Side-chain changes in a minibinder against a yeast M48 peptidase

The target is a peptidase M48 domain-containing protein from Saccharomycetales, possibly just one domain of it. Its binding site is mostly helical and rich in aromatic and aliphatic side chains.

Target sequence: MLLKPFMSPIGHSIRQTAIKRTTVKAPNCIHRSFHKSTCFNYAYRRFNNAPATQYNLINLLYSRNTIYAGLGLAAFYVYNLDEAPFTGRLRCIWIPYWLEKKIGDYSYRQILYQYQQNIVPVNDPVYSRISNIMNQLLASAIAGSKDQKQIEHLKSLKWAIHVINDPKSPPNAFILPNGKIFIFSSILRICQNDDGLATVLSHELSHQLAHHSSEQLSKQPLYIGLSTLLYAMTGITTFNDLLINGLLRMPSSREMESEADHIGCELMARSCMNVKESVNFWGRMNQWEQQTQGPAREGAVQQFFSTHPNTQKRVHDIQSWLPDLEHIKESSGCYEYRMFSDASRNFFKH

Starting minibinder, 83 residues: SPRELDQDSFVDFLEENGLLDDLTEEQMQAYERLQEFMQQIFKIVKDILSEDDEFSEEQLEQISILNKFFQGIMLIMFLIIRQ

Folding the sequences together gives this model.
């Protein structure tokens, strides 16, 4: 019914198919044969199209069908405007949560197939370490949310952690829209402590909370349309390959990254974590990126910053937020027993 | 199959309005590449959706709206190619 275009192998093909009709071992110019539309007529017409091309573009832009299509697309855009949690930023998201989860399931299968031989055994203590941090961050996200639909969505996800030990993979971590968490063991060395690990986990969770993958995918019809048109017009397969491979690896915008940093630091503060360690963690990530250039970026292995654009402002911005984050920690009850905690630390200093 | 009828409906619409007539060889190749690429997209979407054949009425409505959106984009791309 309504799944026809999504499920069709494309009628015709071409027929494509094939084939069949095909044609077309002999080629075909295709199934209408194209016959009176053969190359001779088309070639002569092309030579005459230069001035008509200008008028055709103008006429296309003002044709009634183009105006109706444009109005429909604008209405679709406005209908799907969504307000980002925590920040209130408006963006267009036409992907409902159930579809976002299914897209996550698709990505999960691809990544799991790629790394299944490198997964750290589930009895490793690292799994309880990561799950303890994530449980605190998720609890804070749910407690701070007034959006019941978001809360129900987060609770509906099948959360799981996969630690990948692959010596050839650069430091990376990500959370898929279906709740599956992938952490490369190489990033754990950069984290150095639980607050560093919480920095990367809260950043990734914030992308999920703000639905940045769906926001970026919702922008893809424009990029998909342009790249498809360029492939169709030129036959240069690089446009087709780049677009198809890019559907699963869309980089965040700098605005999305700043939003994820801000939301992530707020989650850490609400969870009574050391948000100042975020500055140190990002400093170590920046140092690693600068020291590791060239061959380490070859192949199918992705670096963290290839999908999360780094900015020199990130550390400065987090530092500028620290006073507000301290107020959040105080209002979360983190220091209610600060005098006793400080006395205990001073007594047992090492 | 019902899925092929929808694709045939788009192709039939183009033929009935003469939009496939008078295409240059380059324009016909561009149209064929457009169809190839859309088939690749449909394969991915099919893989995303196909593990669950039961959808709620709300989900089917949302799929219908998305299908119309993508068909509108296909028509716009074809009209540009026809230039």
């Amino acid at each position: 019914m309504l799944l026809k275009p999504f499920m069709s192998p494309i009628g015709h093909s071409i027929r494509q198919t094939a084939i069949k009709r095909t044609t077309v071992k002999a080629p075909n110019c295709i199934h209408r044969s194209f016959h009176k539309s053969t190359c001779f007529n088309y070639a002569y017409r092309r030579f005459n199209n230069a001035p008509a091309t200008q008028y055709n573009l103008i006429n296309l832009l003002y044709s009634r069908n183009t105006i109706y299509a444009g109005l429909g697309l604008a209405a679709f855009y406005v209908y799907n405007l969504d307000e980002a949690p925590f920040t209130g930023r408006l963006r267009c998201i036409w992907i409902p949560y159930w579809l976002e989860k299914k897209i996550g399931d698709y990505s999960y299968r691809q990544i799991l197939y790629q790394y299944q031989q490198n997964i750290v055994p589930v009895n490793d203590p690292v799994y309880s370490r990561i799950s303890n941090i994530m449980n605190q961050l998720l609890a804070s996200a749910i407690a701070g949310s007034k959006d019941q639909k978001q809360i129900e969505h987060l609770k509906s996800l099948k959360w799981a952690i996969h630690v990948i030990n692959d010596p050839k993979s650069p430091p990376n971590a990500f959370i898929l829209p279906n709740g599956k968490i992938f952490i490369f063991s190489s990033i754990l060395r950069i984290c150095q402590n639980d607050d560093g690990l919480a920095t990367v986990l809260s950043h990734e969770l914030s992308h999920q909370l703000a639905h940045h993958s769906s926001e970026q995918l919702s922008k893809q019809p424009l990029y998909i349309g342009l790249s498809t048109l360029l492939y169709a017009m030129t036959g240069i397969t690089t446009f087709n390959d780049l677009l198809i491979n890019g559907l699963l690896r869309m980089p965040s915008s700098r605005e999305m990254e700043s939003e994820a940093d801000h939301i992530g630091c707020e989650l850490m503060a609400r969870s009574c974590m050391n948000v100042k360690e975020s500055v140190n963690f990002w400093g170590r990530m920046n140092q690693w990126e600068q020291q590791t250039q060239g061959p380490a970026r070859e192949g199918a292995v992705q670096q963290f910053f290839s999908t999360h654009p780094n900015t020199q402002k990130r550390v400065h911005d987090i530092q500028s937020w620290l006073p507000d984050l301290e107020h959040i920690k105080e209002s979360s009850g983190c220091y209610e027993y600060r005098m006793f905690s400080d006395a205990s630390r001073n007594f047992f200093k090492h | 199959s019902p899925r092929e009828l929808d694709q045939d409906s788009f192709v039939d619409f183009l033929e009935e309005n003469g939009l496939l007539d008078d295409l240059t060889e380059e324009q016909m190749q561009a149209y064929e590449r457009l169809q190839e690429f859309m088939q690749q997209i449909f394969k991915i979407v099919k893989d995303i959706l196909s593990e669950d054949d039961e959808f709620s009425e709300e989900q089917l409505e949302q799929i219908s709206i998305l299908n119309k959106f993508f068909q509108g984009i296909m028509l716009i791309m074809f009209l540009i190619i026809r230039q």

Every structure and binding outcome here was computed, not measured. Each mutant was built on and compared with the best design so far, called the reference.

The first mutant was R3Y/F37Y. Binder R3, in a loop, touched target M7, while F37 in helix 2 lay against target I224, T228, N240 and L243. The pair was predicted to bind about as well as the start and was not kept. Y3 had no steady partner, and Y37 met target T228, Y231 and F239, hydrogen bonding to the F239 backbone. Gains and losses may have cancelled.

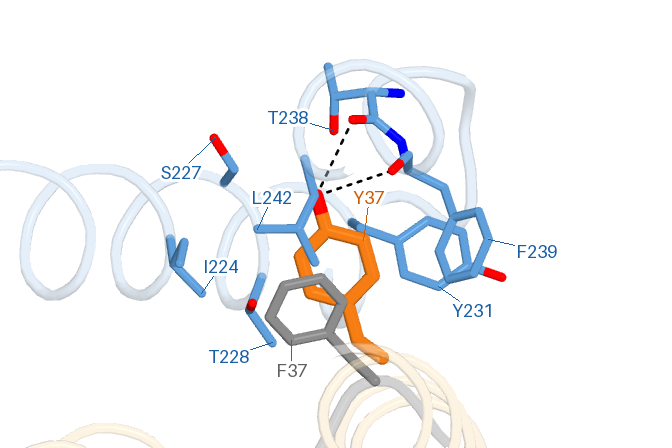
F37Y, with the old side chain gray, the new one orange, and target residues including T228, Y231 and F239 blue. In every panel, a dashed line is a polar contact in that particular model; the discussion ignores those that don't recur across predictions.

L23K changed a binder loop residue with no stable target contact. It underperformed in silico. The lysine found no partner either, but the binder shifted and its L66 left target F76. Any effect was presumably indirect, perhaps through the binder's own fold.

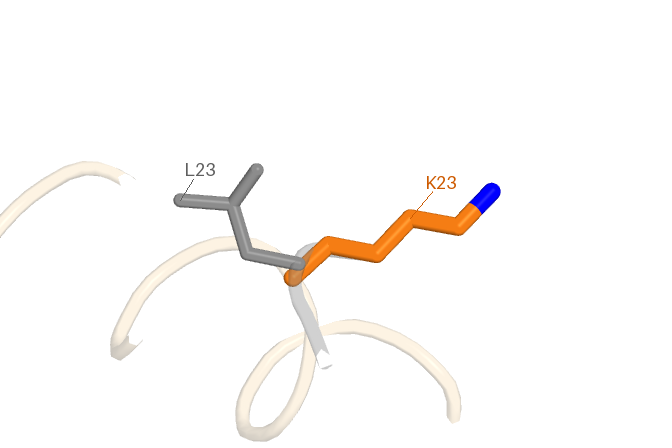
L23K, with no target residue near enough to draw.

In A30K/F69I, the old alanine in helix 2 touched target A232, and the phenylalanine in helix 3 touched target L73, F76, W94 and P221. This mutant was predicted to bind better and became the reference. K30 reached target M233 as well as A232, I69 kept L73 and F76, and binder I41 settled against target I224. Lysine's longer reach may have helped, although this comparison cannot separate the two changes.

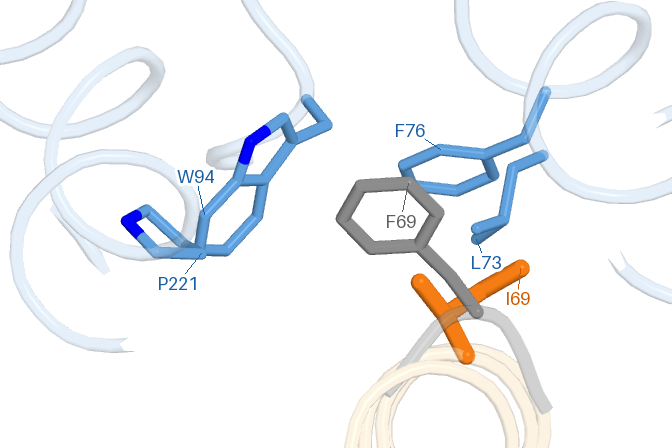
F69I among target L73, F76, W94 and P221.

L34M/F37H altered neighboring turns of helix 2. L34 only grazed target T228 and A232, while F37 now rested on target T228, N240 and I244. The mutant outperformed the reference in silico, and both changes were carried forward. M34 packed against T228, and H37 contacted target S227, T228 and Y231, with a hydrogen bond to T228. A polar ring plausibly suits this hydroxyl-bearing patch, and flexible methionine may fit beside it more easily than branched leucine.

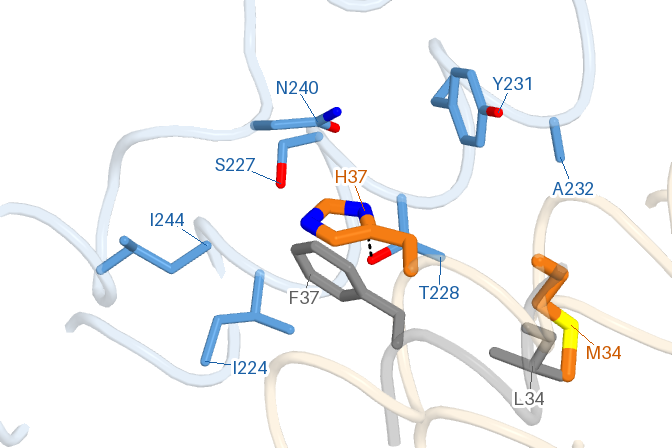
L34M/F37H beside target residues including S227, T228 and Y231.

E16D/L79A involved two marginal contacts, E16 in helix 1 with target R15 and L79 in helix 3 with target L60. Predicted binding was essentially unchanged, so the reference stayed. D16 had no lasting contact, whereas A79 touched target Y62 and T66 and made a backbone hydrogen bond to Y62. This edge of the interface seemed able to rearrange with little net effect.

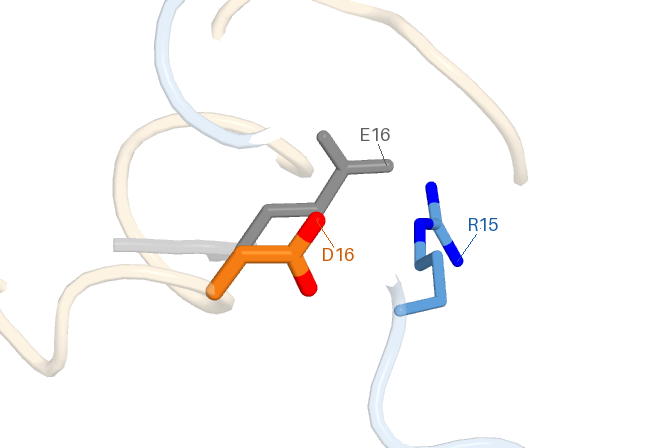
E16D with target R15.

Next came H37R/D47E in helix 2. H37 had held target S227, T228 and Y231, and D47 had lain against target Y106 with a backbone hydrogen bond to R109. The mutant was predicted to bind far worse. The binder adopted a different pose, with R37 abandoning T228 and bonding to the backbone of target A232 and M233. E47 kept Y106 but lost R109. Arginine may be too long for the histidine's niche, though D47E could share the blame.

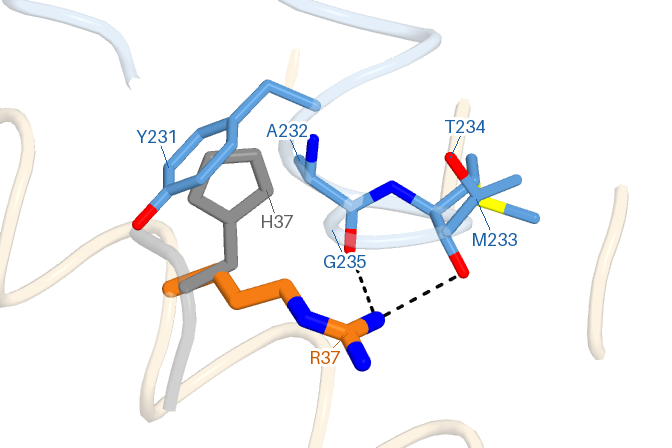
H37R with target Y231 through G235.

D22N/L23M changed a binder loop where D22 brushed target R45 and L23 had no regular partner. It performed on a par with the reference in silico and was set aside. N22 only skimmed target N48, and M23 made no steady contact. Given the earlier lysine result, position 23 may prefer a hydrophobic residue for reasons internal to the binder.

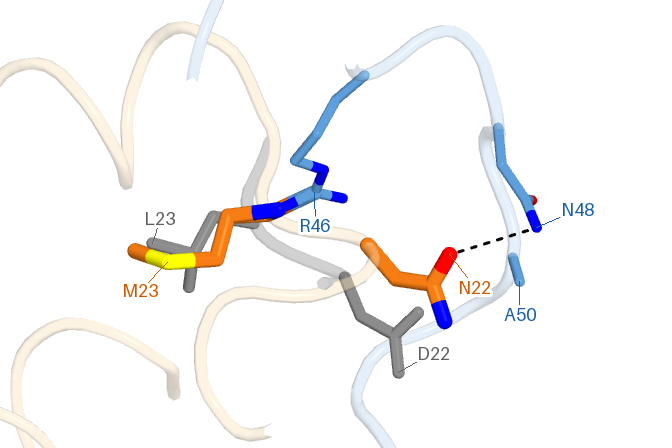
D22N/L23M near target R46, N48 and A50.

M77D replaced a helix 3 methionine that lay against target G225 and T228. Predicted binding improved, making this the new reference. D77 contacted target G225 and L229, while binder I69 gained target W94 and binder L79 gained target Y62. The aspartate had no salt bridge or hydrogen bond to the target to explain the gain. Its shorter side chain may simply have let the helix seat better.

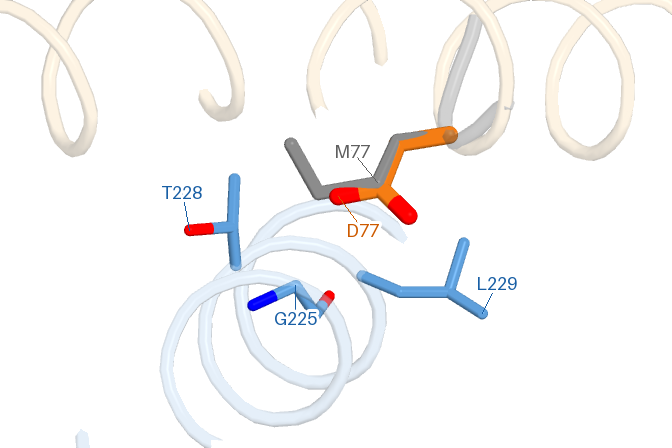
M77D beside target G225, T228 and L229.

In R33Q/N67T, the helix 2 arginine had hydrogen bonded to the backbone of target Y231 and A232 and also touched G235, while N67 in helix 3 had no steady partner. The pair underperformed in silico. Q33 preserved the backbone bonds but missed G235, and binder I69 and D77 lost target W94 and L229, respectively. Arginine's reach may matter beyond its hydrogen bonds, or threonine may have suited the helix poorly.

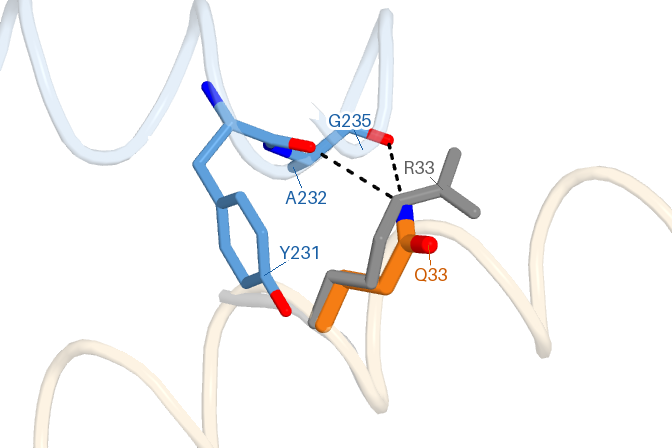
R33Q with target Y231, A232 and G235.

K30L exchanged the lysine resting on target A232 and M233. It was predicted to bind much worse. Leucine touched the same residues, but binder E36 lost its packing against target Y231, and binder I81 left A232. A more hydrophobic side chain was evidently not enough, even beside hydrophobic partners, and lysine may support the overall pose.

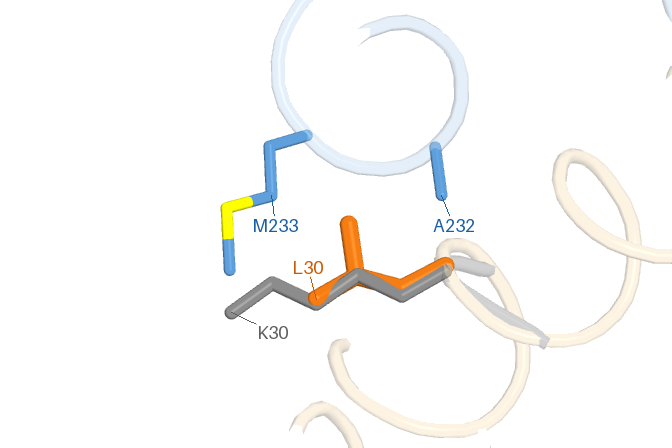
K30L next to target A232 and M233.

K30R/I73E changed that same lysine along with I73 in helix 3, which contacted target P221. This mutant underperformed by a wide margin in silico. Both new residues kept the old partners, yet packing was lost between binder E36 and target Y231, and between binder L79 and target Y62. A carboxylate against proline's nonpolar ring is probably costly, so arginine cannot be judged separately.

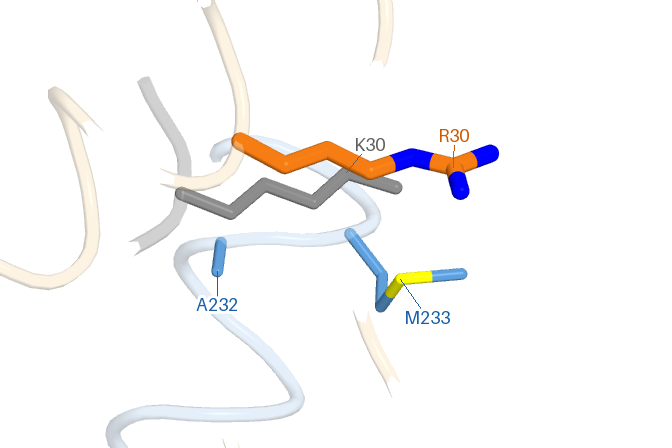
K30R next to target A232 and M233.

K30L/S64T again removed the lysine from target A232 and M233, and also changed a helix 3 serine with no stable contact. Predicted binding was far worse. L30 retained both partners and T64 found none, while binder R33 lost its bond to the target Y231 backbone and binder M38 left target T228. Since K30L alone had fared similarly, it was the likely cause.

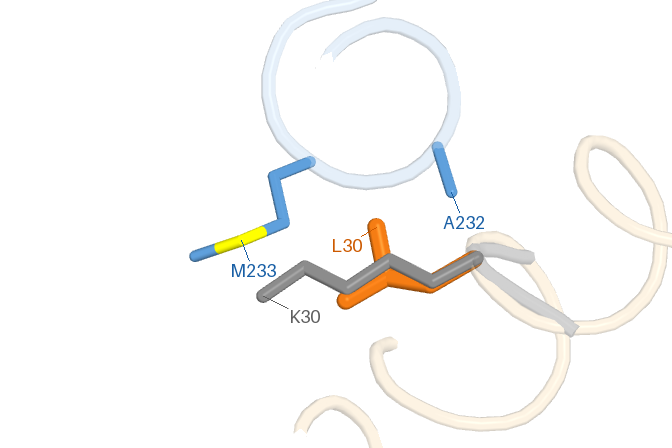
K30L, from K30L/S64T, with target A232 and M233.

S1D/M34L changed the binder's first residue, which had no steady contact, and the methionine lying on target T228. The mutant was predicted to bind worse. D1 remained unengaged and L34 still touched T228. Binder I69 lost target W94, although binder E51 gained a salt bridge to target R109. This supports methionine at position 34, provided the terminal change was harmless.

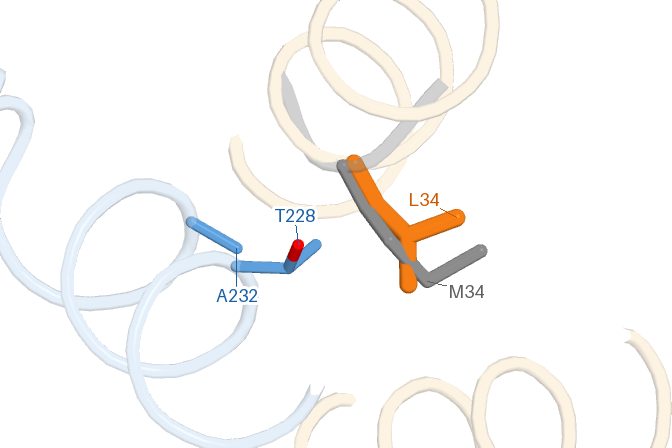
M34L with target T228 and A232.

Q59E/D77M altered two helix 3 residues, Q59 against target W98 and D77 against target G225 and L229. It underperformed the reference in silico. E59 stayed on W98, M77 returned to target G225 and T228, and binder I69 again lost target W94. That mirrors the M77D result, though the new charge at position 59 may have contributed.

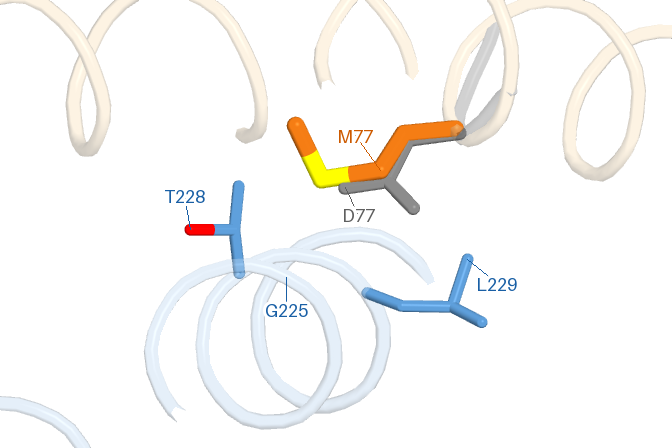
D77M beside target G225, T228 and L229.

The best design overall was A30K/L34M/F37H/F69I/M77D. It was predicted to bind far better than the start, with a confidently modelled interface.

Final sequence: SPRELDQDSFVDFLEENGLLDDLTEEQMQKYERMQEHMQQIFKIVKDILSEDDEFSEEQLEQISILNKIFQGIMLIDFLIIRQ

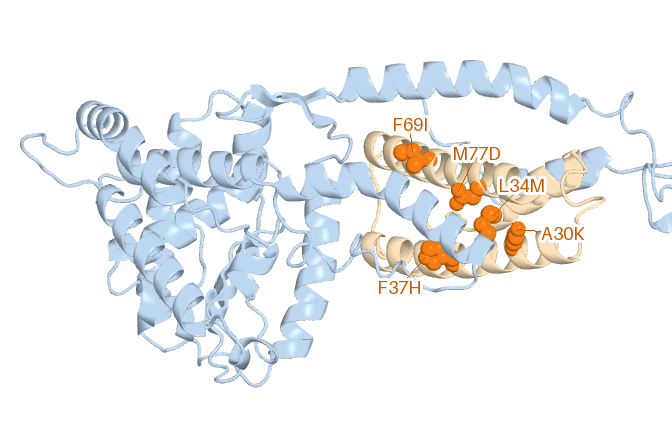
The final complex, with the target pale blue, the binder pale orange and the changed side chains as orange spheres.

The predictions favor a binder whose helix 2 covers target S227 to G235 with lysine at 30, arginine at 33, methionine at 34 and a hydrogen-bonding histidine at 37. Of these, only the lysine was tested by a single change. Farther along, binder I44 and I48 cover target Y106, and binder L49, F55, Q59, Q62 and I63 surround target W98, though these contacts went largely untested. On helix 3, the models favor nonpolar residues at 66, 69 and 73 against target W94 and P221, and a short aspartate at 77.

The predictions argue most directly against leucine at 30, lysine at 23 and methionine at 77. With less certainty, because they came paired with other changes, they also disfavor arginine at 37, glutamate at 73, glutamine at 33 and leucine at 34.